# Substitutions in a minibinder against a UspA family protein

The target is a nucleotide-binding universal stress protein of the UspA family, from Halobacteriales.

Target sequence: MYERILLPTDGSVSTDKAVEQALNLADAYGASLHVLSVVDRTIVPPDVRSDILYDELEDECADAVSDVEAAANEAGVDVETTVLRGTPHRVILDYADKNDIDCIVMGTHGRRGLDRYLLGSVTEKVVRLSEVPVLTVRMNEEE

Starting binder sequence: SRRERILNYFLRVVRERAKTEEAYERFAAMLREQAERYAGYTANHFVYALGQVMEEFLAFVASQ

Predicted complex (target, then binder):
Amino acid sequence: MYERILLPTDGSVSTDKAVEQALNLADAYGASLHVLSVVDRTIVPPDVRSDILYDELEDECADAVSDVEAAANEAGVDVETTVLRGTPHRVILDYADKNDIDCIVMGTHGRRGLDRYLLGSVTEKVVRLSEVPVLTVRMNEEE
Amino acid sequence: SRRERILNYFLRVVRERAKTEEAYERFAAMLREQAERYAGYTANHFVYALGQVMEEFLAFVASQ
């Protein structure tokens, strides 16, 4: 059913369950896993944007995809990792189209604590705009 | 650490643009409070939280 699964990740606890589910799906279907982390350009005012900030964000995104890559290799799942900069939901959807992704696996947050910059907000936009199935993985807010 | 480097960048911007020492101390305290609160989050979330303080700071400076 699935040949190419996209897993957007930011390395947060809220995405750990999504990583597990994406690996389980990829293993079950013999699919390849594409792991994508996005450096979010929209989170600071333009006047204070700098390469200093984005280089730090990019390094963290690289760590996040590398951690998932290690887990995929241990699971025997074919994996590719990518770090891109941009508006997260747009980058995710564009990547999915360009790479013929046939399923997206995303974590979500509950309502508490992160409304202005929530991963849930990115997930909501991807679910609404995606042309392929999106599996959402809910996590407990407090954990 | 990455969190300290990010915080120090924002503290530098506030020091450069604050028109009074009182404004600097106010917004530096706000940045440090958010940095402590969000230290365990991803860098994106950490920068987002500090970025909200920067929005308030820039609006404050523009209103002076």

All structures and outcomes here are computational predictions, and none has been confirmed by experiment.

## F10Y

F10Y, in the binder's first helix, scores level with the starting design, our initial reference. Phenylalanine touches target V48 and L53, while tyrosine keeps only L53. The added hydroxyl finds no partner on this nonpolar patch, and F10 stays.

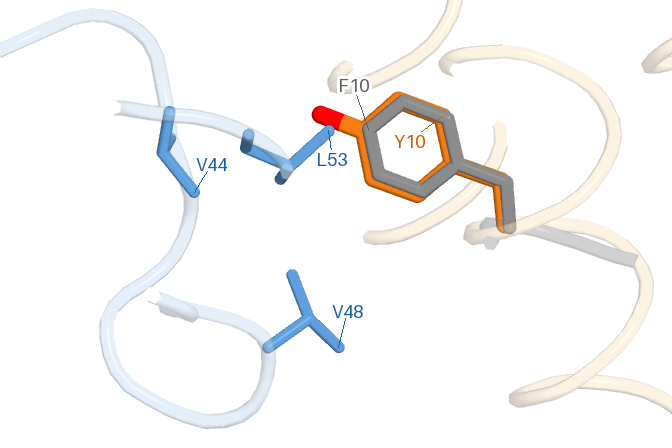
F10Y beside target V44, V48 and L53, with the old side chain gray, the new one orange and target residues blue. The close-ups each come from a single predicted structure, whose polar contacts are dashed; the discussion ignores those that don't recur across predictions.

## N44Q/H45S

N44Q/H45S, near the start of the third helix, is predicted to bind far better. Glutamine keeps asparagine's hydrogen bond to the target's V38 backbone and its contact with I43, adds a bond to the D40 backbone, and reaches V39 and L57. Serine gives up histidine's contact with target Y117. Glutamine's extra reach is a plausible explanation, although neither substitution is tested alone. This variant becomes the reference.

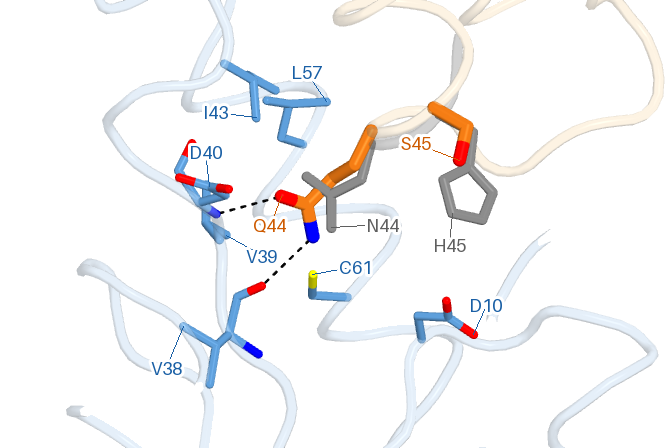
N44Q/H45S with target V38, V39, D40, I43 and L57.

## V47G

The calculation strongly disfavors V47G. Valine, in the third helix, sits against target I43, L53 and L57, whereas glycine only grazes I43 and V44. Binder Q44 also loses touch with target I43. Removing the side chain probably leaves a hydrophobic gap and may loosen the helix, so V47 is kept.

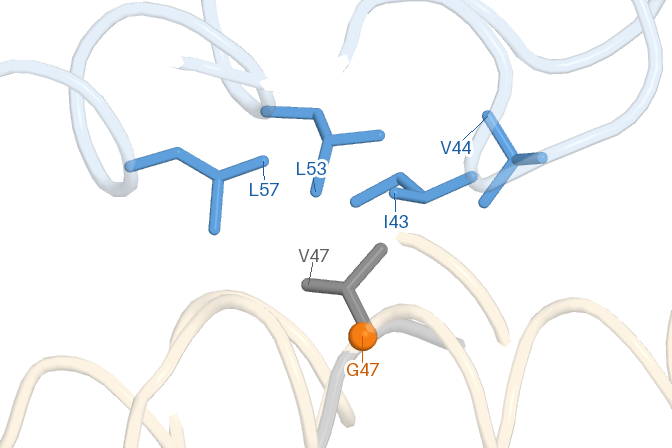
V47G among target I43, V44, L53 and L57.

## R5A/L58K

R5A/L58K scores below the reference and is dropped. In the first helix, alanine forfeits arginine's salt bridge to target E56. In the third, lysine lies against target D47, where leucine met P45. The lost bridge may matter, but so may the shift that brings binder E55 near the like-charged D47.

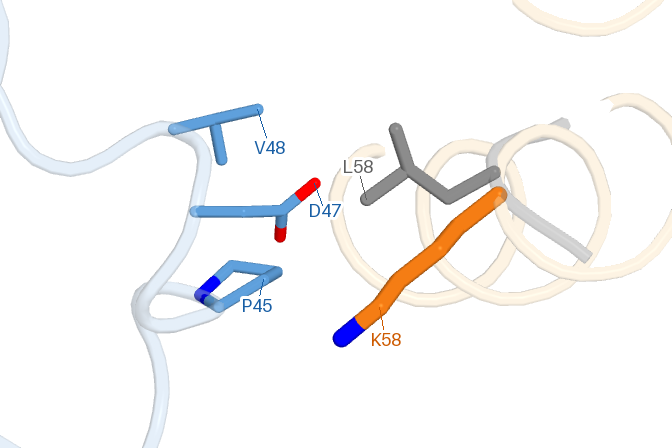
L58K with target P45, D47 and V48.

## F10Y/A43V

F10Y/A43V is predicted to bind worse and is set aside. Tyrosine retains target V48 and L53 but loses V44. Valine, at the head of the third helix, only repeats alanine's contacts with target E60, while binder R2 loses its salt bridge to that residue. Since F10Y was neutral in the starting design, I suspect the β-branched valine, which suits helices poorly, though this pair cannot establish that.

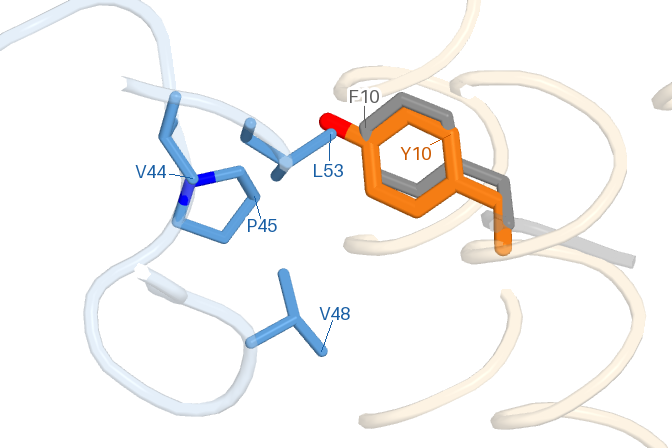
F10Y with target V44, P45, V48 and L53.

## R5H/Q44H

R5H/Q44H is predicted to be harmless, but brings no gain and is not adopted. H5 replaces the salt bridge to target E56 with a hydrogen bond. H44 loses the bond to the target's V38 backbone but keeps the one to D40, along with I43 and L57. Histidine apparently preserves enough polar contact at both sites.

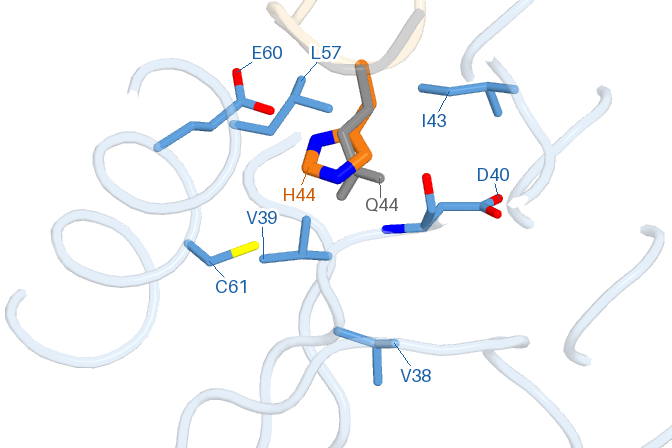
Q44H with target V38, V39, D40, I43 and L57.

## F10M

With F10M the score is essentially unchanged, and the reference stands. Methionine only brushes target V44, V48 and L53, all of which phenylalanine contacts. Binder Y9 picks up V48 and binder R17 forms a salt bridge to target D47, perhaps compensating for the missing ring.

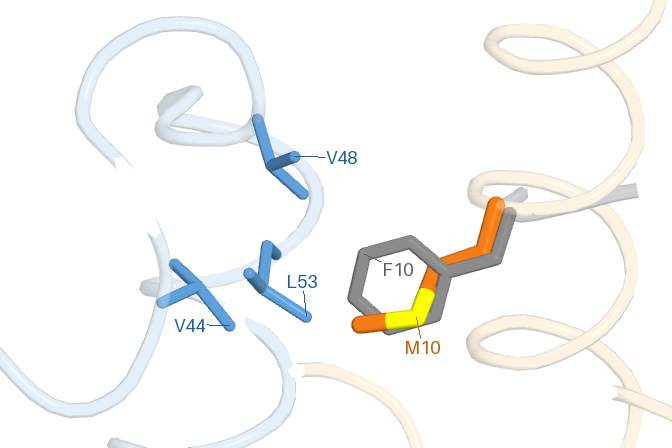
F10M facing target V44, V48 and L53.

## G51L

G51L is computed to be unfavorable and is discarded. Glycine, midway along the third helix, hardly meets target V44 and P45, and leucine contacts both. However, binder F10, V47 and E55 lose target V44, L57 and P45, respectively. The bulky side chain seems to gain its contacts at its neighbors' expense.

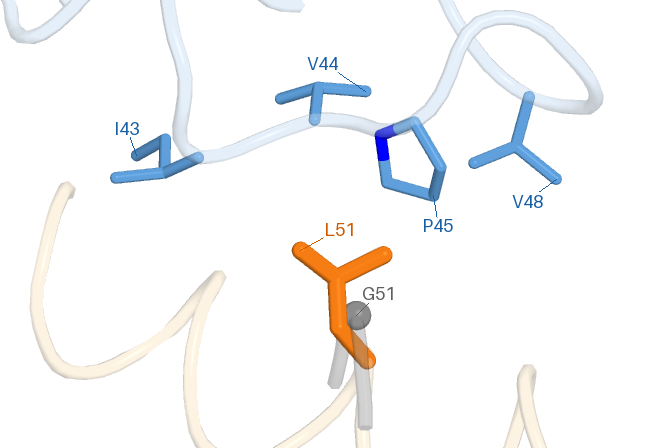
G51L against target I43, V44, P45 and V48.

## R17K

R17K scores about the same as the reference and is not retained. Arginine, in the first helix, hydrogen-bonds to the backbone of target D47, while the shorter lysine has no lasting partner. That bond appears to contribute little.

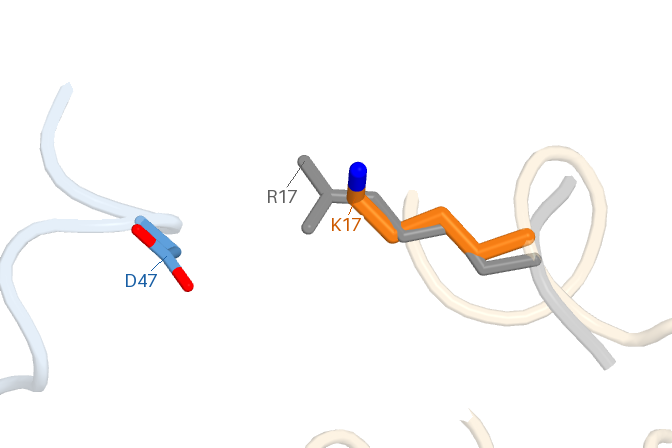
R17K near target D47.

## G51S/L58R

The calculation is indifferent to G51S/L58R, so the reference holds. The small serine hydrogen-bonds to the target's I43 backbone and touches P45, and arginine exchanges leucine's P45 contact for a salt bridge to D47. Losses elsewhere, including binder Q44's contact with target L57, may offset these additions.

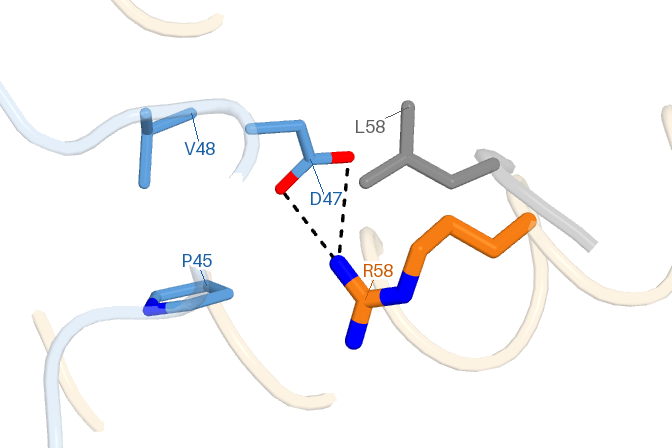
L58R with target P45, D47 and V48.

## R2W/G51A

R2W/G51A is computed to be neutral and goes no further. Tryptophan, at the binder's N-terminal end, abandons arginine's salt bridges to target E56, E60 and D63, although it touches and hydrogen-bonds to E60. Alanine, like glycine, only skims the target loop around V44. The contacts do not explain why losing those bridges costs so little.

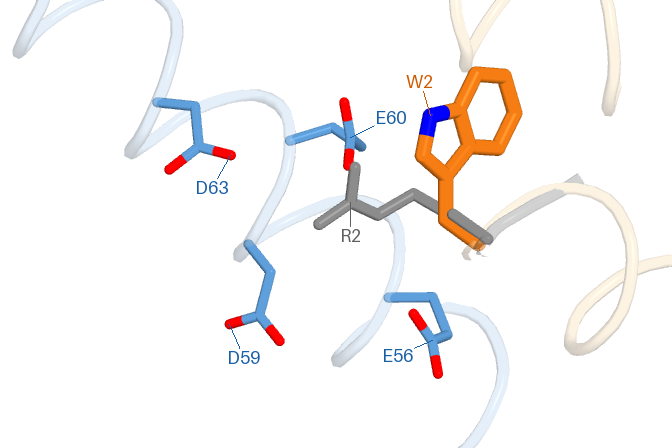
R2W with target E56, D59, E60 and D63.

## I6A/A43E

I6A/A43E is predicted to be very harmful and is rejected. Isoleucine in the first helix rests on target L53 and E56, whereas alanine scarcely reaches L53. Glutamate gains target L57 but puts a negative charge beside E56 and E60, and binder R2 loses its bridge to E60. Lost hydrophobic contact and charge repulsion could each be responsible.

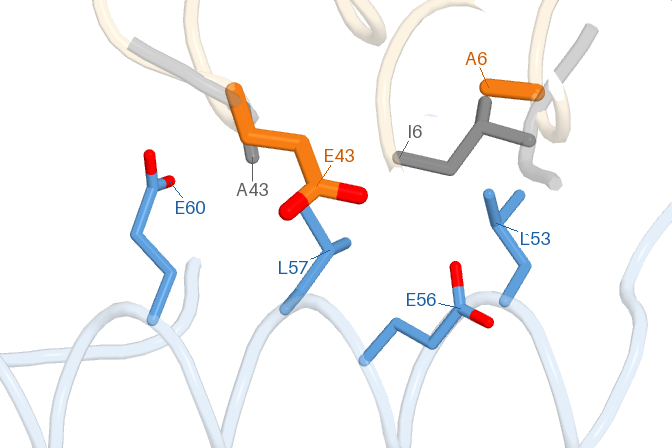
I6A/A43E with target L53, E56, L57 and E60.

## E55I/L58F

E55I/L58F, late in the third helix, scores on a par with the reference, which is kept. Isoleucine touches target P45 as glutamate did, and phenylalanine shifts position 58 from P45 to target D47 and V48. Binder R17 loses its bond to D47. Added hydrophobicity here brings no evident benefit.

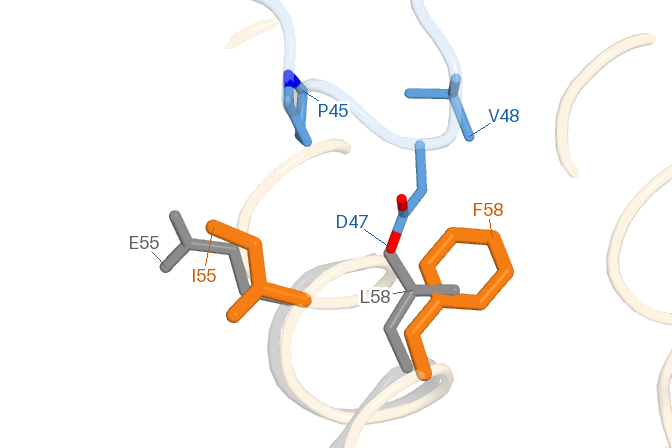
E55I/L58F with target P45, D47 and V48.

## A43L

A43L is predicted to bind better and becomes the reference. Leucine keeps alanine's contact with target E60 and extends to L57, though the backbone hydrogen bond to E60 and binder R3's salt bridge to it disappear. The gain probably comes from reaching L57 with a nonpolar side chain: valine fell short, and glutamate arrived carrying a negative charge.

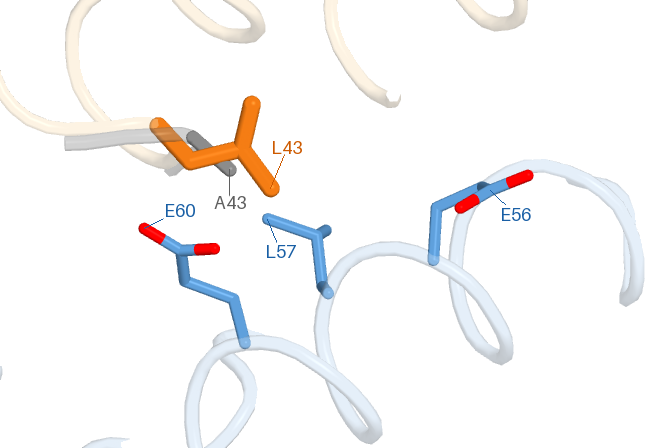
A43L with target E56, L57 and E60.

## E55F

E55F scores far below the new reference and is not kept. Phenylalanine adds target V44 to glutamate's P45 contact, while binder F10 trades target V48 for V44. The contacts do not readily explain so large a drop. Isoleucine was tolerated alongside L58F, so the ring's bulk is a likelier cause than the lost charge.

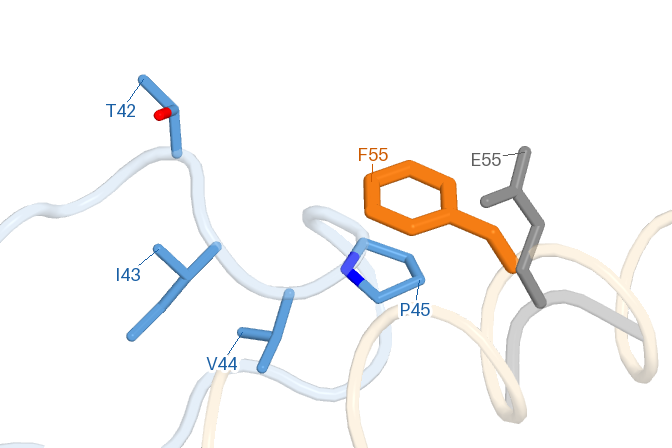
E55F beside target T42, I43, V44 and P45.

## R2K/R5L

R2K/R5L is strongly disfavored by the calculation and is also dropped. Lysine bridges only to target E60, losing E56 and D63, and leucine gives up position 5's bridge to E56. Farther away, binder Y38 and Y41 lose target L114 and G113. Earlier variants tolerated replacing either arginine while E56 kept a polar partner, so leaving it without one may be the problem.

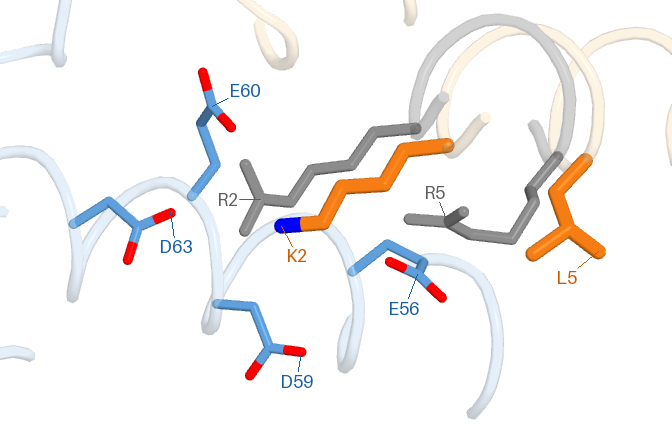
R2K/R5L with target E56, D59, E60 and D63.

## What this target wants

The best design carries A43L/N44Q/H45S and is predicted to bind far better than the start, with a confidently modelled interface.

Final binder sequence: SRRERILNYFLRVVRERAKTEEAYERFAAMLREQAERYAGYTLQSFVYALGQVMEEFLAFVASQ

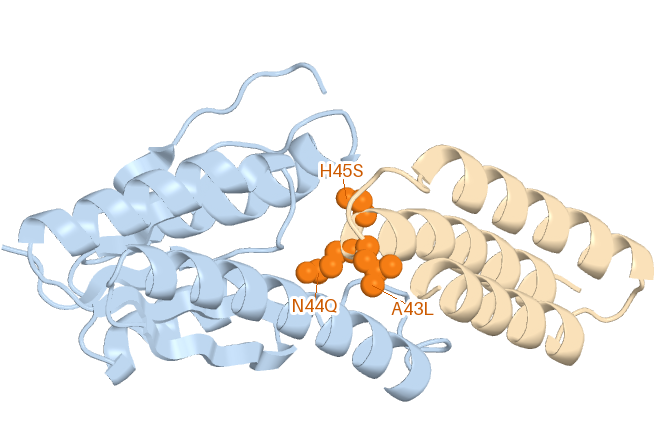
The final complex, with the target pale blue, the binder pale orange and the substituted side chains as orange spheres.

The predictions favor a nonpolar center, with binder L43 and V47 against target L57, V47 also against I43, and probably I6 against L53. Position 44 suits a polar side chain that reaches the target backbone around V38 and D40, either glutamine or, apparently, histidine. In the final model, binder Y38, Y41, T42, S45 and Y48 also engage the target's R112–L118 stretch, but their individual contributions are untested.

Along the target's acidic helix, the calculations favor keeping a salt bridge or hydrogen bond to E56 from binder position 2 or 5. Positions 10 and 17 accept conservative substitutions, and position 58 looks permissive. Position 51 is best kept small. The predictions argue against glycine at 47, leucine at 51 and phenylalanine at 55, and, less certainly, against alanine at 6 and valine or an acidic residue at 43.